# Mutating a minibinder against a BON domain protein

The target was a BON domain-containing protein from Burkholderiaceae.

Target sequence: MFNAFSNDDDVLNIQGDALTVSNGTTRVTLSGTLALTKDQRGLKAALALKQALDSIVSALQAQADLPQRIKDEPDAKPGSVDNPFN

Starting binder: SEKIEKGIAEFLGTMLFYANEDKKFSNKLSIVKKAYREAIEKKEAGEKVSEKEIKALAKEIRSLDGALVYIQDQVMDLEESFIKFLKKELSQ

In silico complex, binder last:
Amino acid sequence: MFNAFSNDDDVLNIQGDALTVSNGTTRVTLSGTLALTKDQRGLKAALALKQALDSIVSALQAQADLPQRIKDEPDAKPGSVDNPFN
Amino acid sequence: SEKIEKGIAEFLGTMLFYANEDKKFSNKLSIVKKAYREAIEKKEAGEKVSEKEIKALAKEIRSLDGALVYIQDQVMDLEESFIKFLKKELSQ
């Protein structure tokens, strides 16, 4: 099962690669497009997503000193331009 | 006014820059996600796979995810600043 924020190595695939849940010790990323059709295939995907979300919520709620916001710098920084309105 | 017209042009140019960055990183992410899924499918089918390669692919996915979040944050900051600019200029 997906164990949120426990490592940087786990990627959960939901419905192939329609939605990926990428684990990280400081960031969990959900990425993709998941359609949940009203059938058994949709139920299976919804249950997998629910387990992942329940793990995320439990981990965040268990954090004793949860900050309002963290700085999260990417390893592979994209190009950037100065904001012209600052 | 000229100030508003210049502001719109700067906003659109910066948005286009980030759209191109987003496309670049999204394309890379799609390729790496497919490679990761295929490696996992082979492993689950009992085929011999490199665990080191699977971990490297997962690390690359995490890195590309972070880059895309950064781009989204820059766009959000830009949009907020542009709205404030317009409100100020249109309240004259």
């Amino acid at each position: 099962m997906f164990n949120a924020f426990s490592n940087d190595d786990d990627v959960l695939n939901i419905q192939g690669d329609a939605l990926t849940v990428s684990n990280g010790t400081t960031r969990v990323t959900l990425s993709g497009t998941l359609a949940l059709t009203k059938d058994q295939r949709g139920l299976k995907a919804a249950l997998a997503l629910k387990q992942a979300l329940d793990s995320i919520v439990s981990a965040l709620q268990a954090q004793a000193d949860l900050p309002q916001r963290i700085k999260d710098e990417p390893d592979a920084k994209p190009g950037s331009v100065d904001n012209p309105f600052n | 006014s000229e100030k508003i017209e210049k502001g719109i042009a700067e906003f659109l140019g910066t948005m286009l820059f980030y759209a191109n960055e987003d496309k670049k990183f999204s394309n890379k992410l799609s390729i790496v996600k497919k490679a990761y899924r295929e490696a996992i499918e082979k492993k689950e089918a009992g085929e011999k796979v490199s665990e080191k390669e699977i971990k490297a692919l997962a690390k690359e996915i995490r890195s590309l995810d972070g880059a895309l979040v950064y781009i989204q944050d820059q766009v959000m900051d830009l949009e907020e600043s542009f709205i404030k600019f317009l409100k100020k200029e249109l309240s004259q």

All structures here were computer models, and all binding outcomes were predictions, not measurements.

## 1. Y to R at position 36

The binder's Y36, on helix 1, lay against target V11 and hydrogen-bonded to its backbone. The predicted consequence of arginine was preserved binding, and the starting design remained the running best. R36 made the same contacts, suggesting that they did not require an aromatic ring.

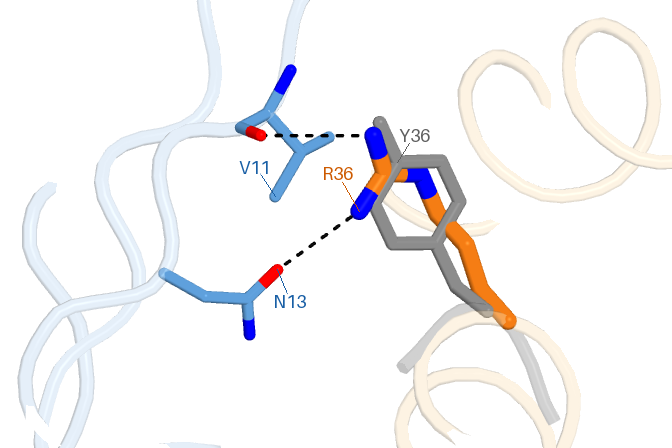
Y to R at position 36, with the old side chain gray, the new one orange, and target V11 and N13 blue. Only one of the repeated predictions is pictured each time, with dashes for its possible hydrogen bonds; some don't hold up in repeat predictions, and the text doesn't count them.

## 2. F to R at position 11, L to F at position 78

Binder F11 and L78 both touched target F85, and L78 also met P84. Predicted affinity worsened. The complex could not be modeled reliably, but burying a charge or crowding this hydrophobic spot could each have been costly.

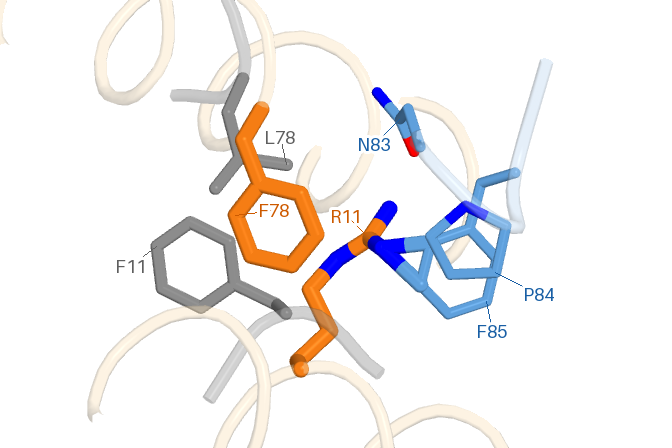
F to R at position 11 and L to F at position 78, beside target N83, P84 and F85.

## 3. Y to R at position 36, Y to W at position 70

The arginine near target V11 returned alongside a mutation of binder Y70, on helix 2, which rested against target P74, K77, P78 and S80. When both were applied, binding was predicted to strengthen, making this the running best.

R36 added a hydrogen bond to target N13, while W70 covered P74, P78 and S80. Since arginine alone had changed little, tryptophan probably helped, by itself or in combination. Its broad ring is well suited to stacking against prolines.

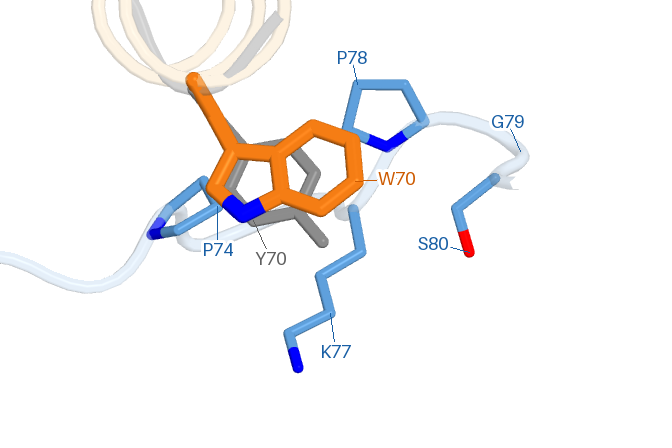
Y to W at position 70, near target P74, K77, P78 and S80.

## 4. Y to T at position 18

Binder Y18 lay along target S80 and V81, hydrogen-bonding to the V81 backbone. The computed consequence was greatly weakened binding. No dependable pose emerged, though threonine was probably too short to put its hydroxyl where tyrosine's had been.

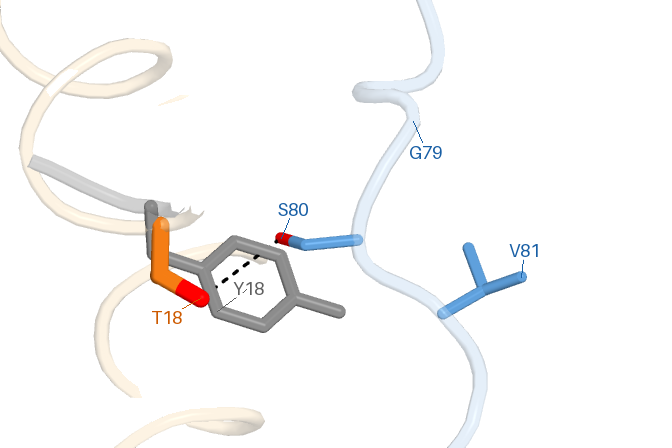
Y to T at position 18, beside target G79, S80 and V81.

## 5. R to L at position 36, L to V at position 78

Binder R36 bonded to target V11 and N13, while L78 nestled against target P84 and F85. With both replaced, modeled affinity fell, and the binder's placement became uncertain. Leucine's side chain cannot hydrogen-bond and valine has less reach than leucine, so either mutation might have hurt.

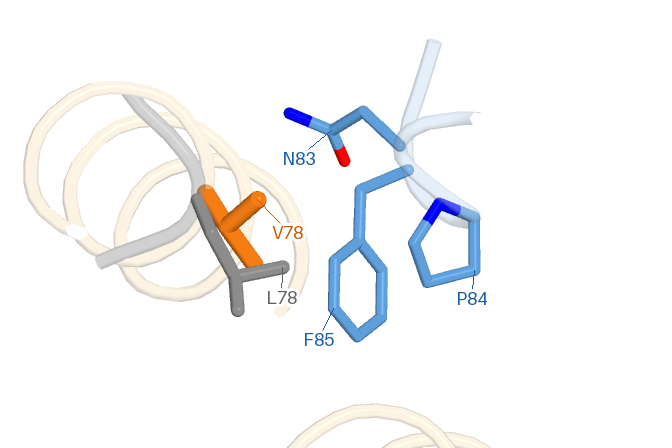
L to V at position 78, laid onto the earlier design's pose near target N83, P84 and F85.

## 6. S to T at position 63, L to E at position 78

Binder S63 only grazed target D75 and A76, whereas L78 sat against target P84 and F85. When these mutations were applied, binding was expected to weaken sharply. There was no trustworthy pose to inspect. A charge beside those nonpolar rings seemed the likelier problem, although neither mutation was tested alone.

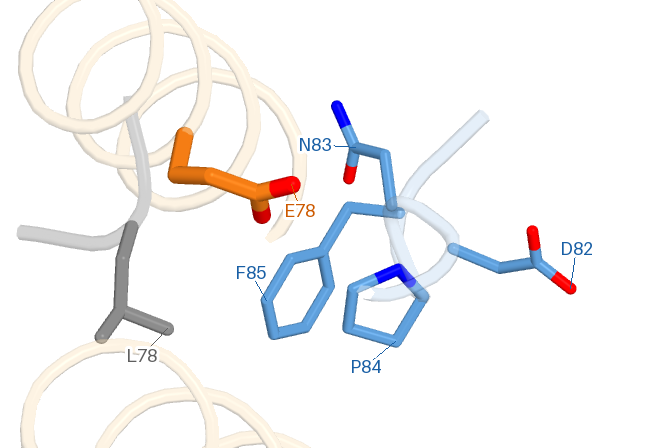
L to E at position 78, beside target D82 through F85.

## 7. E to Q at position 21, R to E at position 36

Binder E21 hydrogen-bonded to the backbone of target G79, and R36 engaged target V11 and N13. The predicted consequence was much weaker binding, with no clear docking arrangement. Glutamate at 36 reversed the charge and removed hydrogen-bond donors, a plausible cause, but glutamine at 21 may also have contributed.

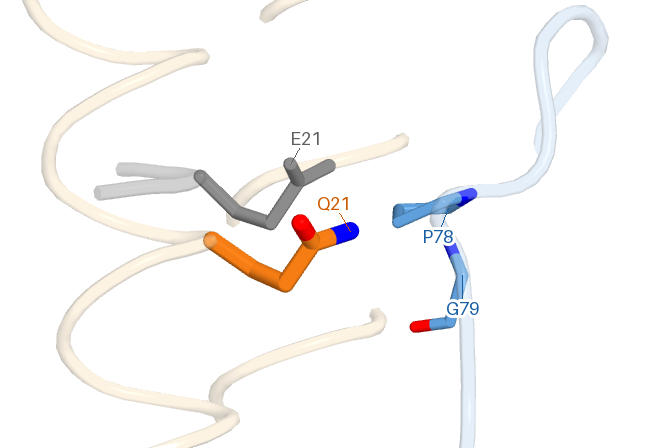
E to Q at position 21, near target P78 and G79.

## 8. E to I at position 21, K to R at position 55

Binder E21 held the target's G79 backbone, and K55 formed a salt bridge with target D9. Computed affinity worsened. The new contacts were unresolved, but arginine retained the positive charge whereas isoleucine had no polar tip, making position 21 the stronger suspect.

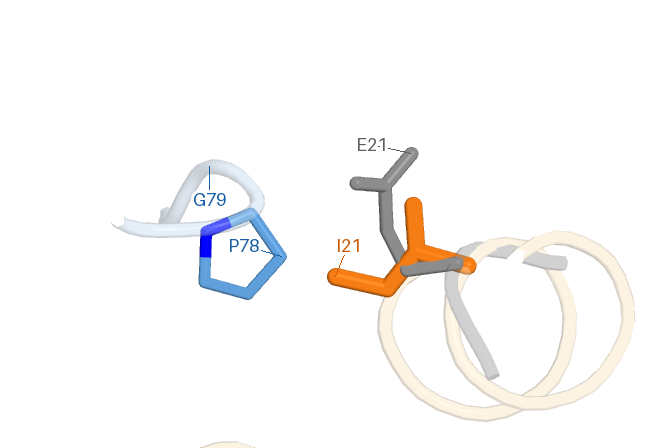
E to I at position 21, near target P78 and G79.

## 9. T to V at position 14, G to F at position 66

Binder T14 touched target V81, while G66, lacking a side chain, scarcely reached target R27 and P74. With both mutations applied, binding was predicted to strengthen, and both joined the running best.

V14 contacted target V81 and P84, and F66 spread across target R27, D72, E73 and P74. Elsewhere, binder K59 gained a salt bridge to target D9, and binder R62 lost both a backbone hydrogen bond and a like-charge encounter with R27. Added nonpolar contact probably helped, though the credit could not be divided between the mutations.

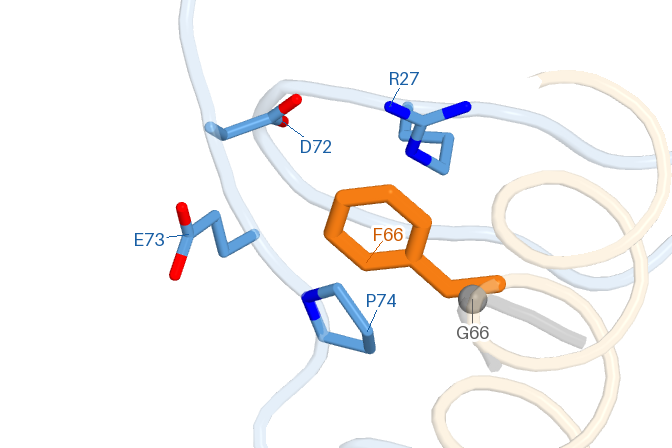
G to F at position 66, among target R27, D72, E73 and P74.

## 10. E to D at position 10, R to Q at position 36

Binder E10 leaned on target P84, and R36 bonded to target V11 and N13. The modeled consequence of shortening both was far weaker binding.

D10 still met P84, but Q36 hardly reached its partners. Binder K33 also lost its hydrogen bond to target T20, and K59 let go of target D8 and D9. This pointed toward position 36 without isolating it.

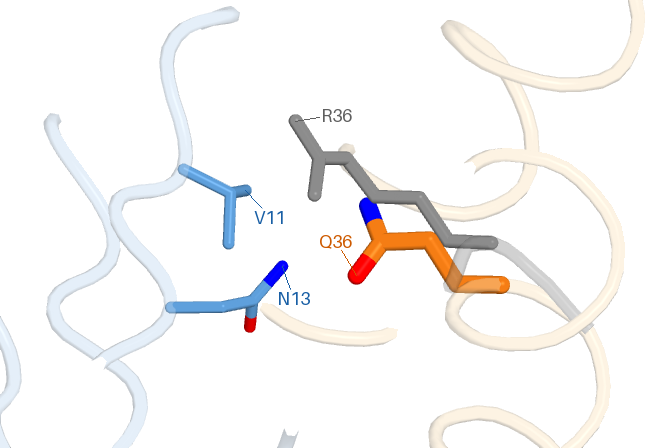
R to Q at position 36, beside target V11 and N13.

## 11. K to Q at position 33

Binder K33 hydrogen-bonded to T20 and S31 on the target's strands. Predicted affinity dropped steeply. No reliable complex showed why, but the shorter, neutral glutamine probably could not bridge those hydroxyls as lysine's charged tip had.

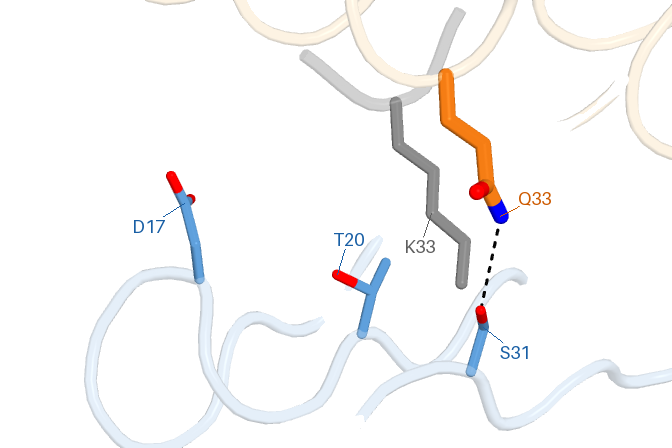
K to Q at position 33, near target D17, T20 and S31.

## 12. R to K at position 36

Binder R36 reached both target N13 and the V11 backbone. When lysine took its place, binding was expected to weaken.

K36 bonded to target N13 and T20 and formed a salt bridge with D17, but it left V11, and binder K33 lost hold of T20. Positive charge alone was apparently insufficient. Tyrosine and arginine, which had performed alike, shared the grip on V11.

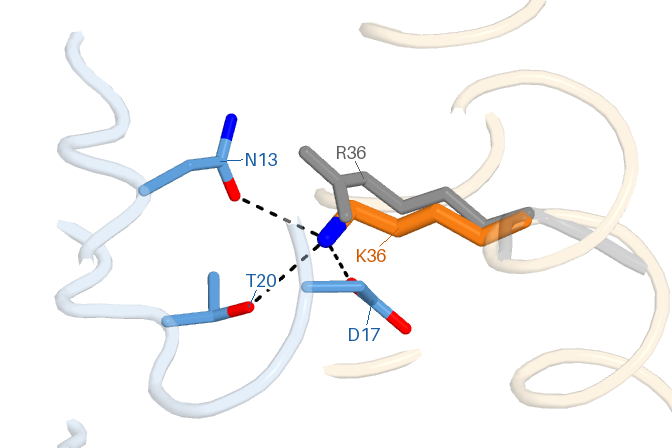
R to K at position 36, with the old binder laid onto the new pose near target N13, D17 and T20.

## 13. F to L at position 25, I to T at position 61

Binder F25 rested on target P78, and I61 on target V11. The predicted consequence was weakened binding. L25 kept P78, but T61 left V11 and merely brushed target S22, while binder A58 and K59 lost contacts in the target's D8–D9 loop. Reduced hydrophobic coverage at either mutated site could have been responsible.

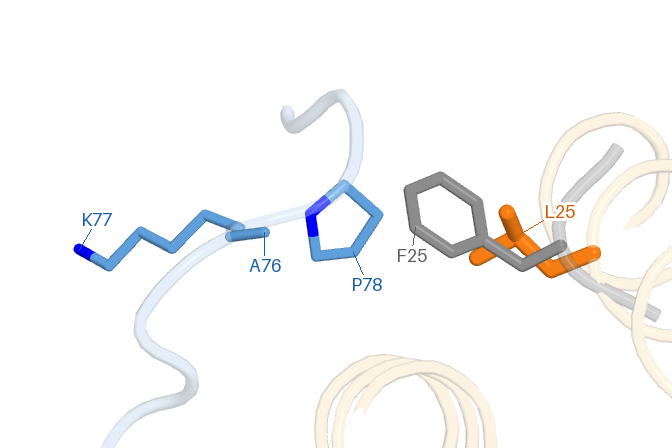
F to L at position 25, beside target A76, K77 and P78.

## 14. D to L at position 65

Binder D65 hydrogen-bonded to target S22 and S31 and touched T29. Computed affinity improved greatly, and this design became the running best.

L65 settled against T29 and S31, and binder A58 and K59 gained contacts with target D10 and D9, respectively. The improvement came despite lost hydrogen bonds, including those from binder K33 to target S31 and binder R36 to target N13. Stripping water from an aspartate is costly, so leucine may have covered this uncharged patch more cheaply.

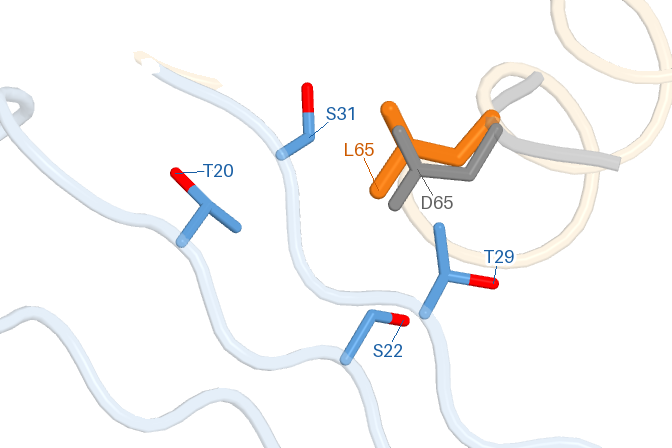
D to L at position 65, facing target T20, S22, T29 and S31.

## 15. L to V at position 78, F to D at position 85

Binder L78 touched target P84 and F85, and the binder's own F85 also met the target's F85. When both were mutated, binding was predicted to weaken.

V78 made no consistent contact. D85 still touched target F85, but binder F11 no longer did. Either mutation could have loosened the hydrophobic cluster around that ring.

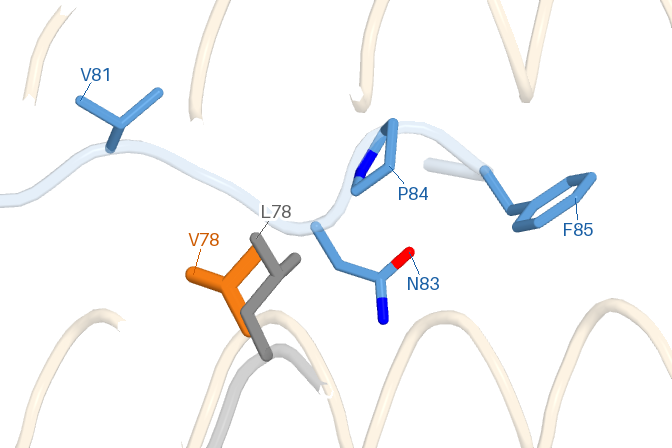
L to V at position 78, near target V81, N83, P84 and F85.

## 16. K to R at position 55

By now, binder K55 touched target D9 without a salt bridge. The modeled consequence of arginine was essentially preserved binding, so the running best kept lysine.

R55 formed the salt bridge, which perhaps gained little in competition with water. This tolerance also cast more suspicion on isoleucine in design 8, although the backgrounds differed.

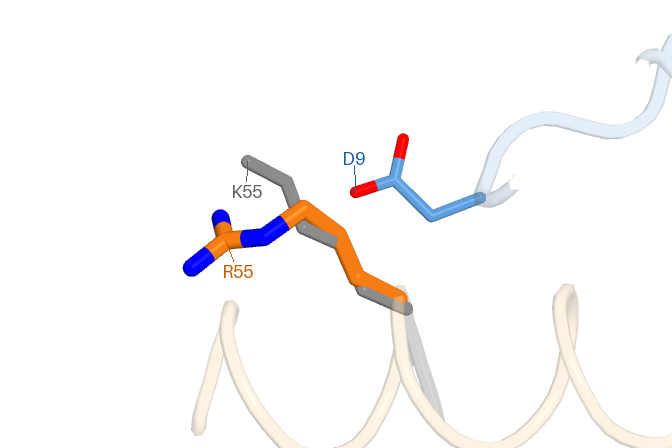
K to R at position 55, beside target D9.

## 17. G to I at position 7, Y to W at position 18

Binder G7 only skimmed target F85, while Y18 touched target S80 and bonded to the V81 backbone. Predicted affinity declined.

I7 reached target F85 and W18 lay against V81, but the hydrogen bond vanished, and binder V14, W70 and L78 lost contacts along the same loop. Losing tyrosine's hydroxyl would fit design 4 too, though crowding by isoleucine remained possible.

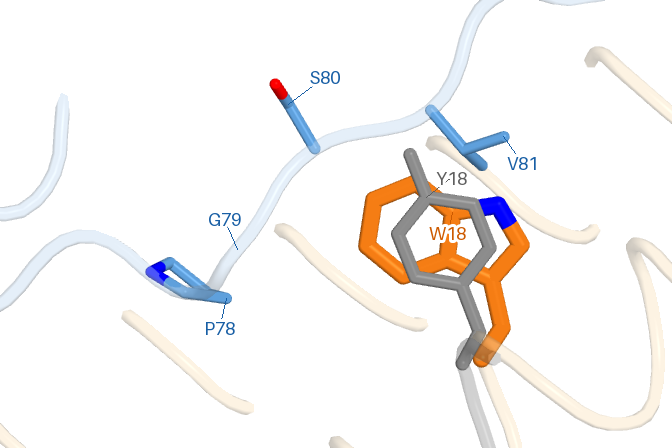
Y to W at position 18, along target P78 through V81.

## 18. L to Y at position 65

Binder L65 covered target T29 and S31. When tyrosine was introduced, binding was expected to weaken severely.

Y65 kept those contacts and reached target T20 and S22, but binder A58 and K59 lost the loop contacts gained with leucine. The larger ring may have propped the surfaces apart or buried its hydroxyl without a partner.

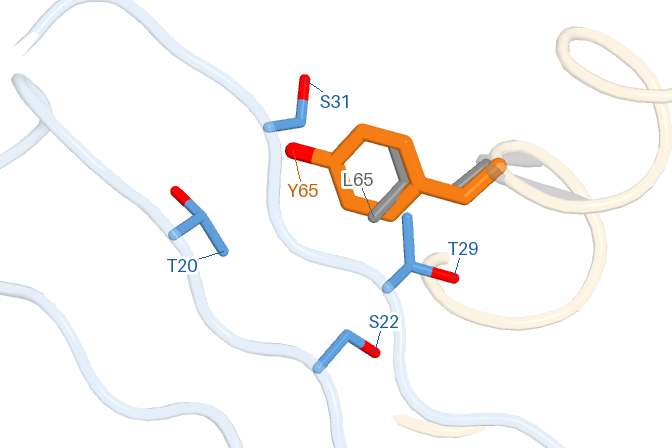
L to Y at position 65, facing target T20, S22, T29 and S31.

## What this target wants from a binder

Design 14 was the overall best, predicted to bind far better than the start. It carried T to V at position 14, Y to R at position 36, D to L at position 65, G to F at position 66 and Y to W at position 70.

Final binder: SEKIEKGIAEFLGVMLFYANEDKKFSNKLSIVKKARREAIEKKEAGEKVSEKEIKALAKEIRSLLFALVWIQDQVMDLEESFIKFLKKELSQ

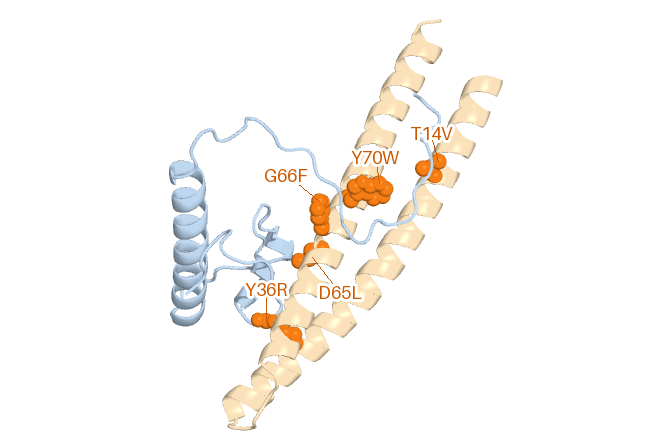
The final complex, with the target pale blue, the binder pale orange and the mutated side chains as orange spheres.

Against the target's strands, the predictions favored a medium-sized nonpolar side chain at binder position 65, with leucine far ahead of aspartate or tyrosine. They also favored lysine at 33, near target T20, and arginine or tyrosine at 36 to reach the target's V11 backbone.

Along the target's loop from D72 to F85, they favored aromatic and hydrophobic cover. Binder F66 and W70 lay around target P74, binder V14 and Y18 held target V81, and binder F11, L78, F82 and F85 enclosed target F85. Of these, only Y18 was mutated alone, and F82 was never varied.

The predictions argued against shortening Y18, swapping K33 for glutamine, or giving up the V11 contact. They also disfavored every design that resized or charged the cluster around target F85. Fit appeared to matter more than added polar bonds, since new salt bridges from positions 36 and 55 brought no predicted gain, while trading hydrogen bonds for leucine at 65 brought a large one.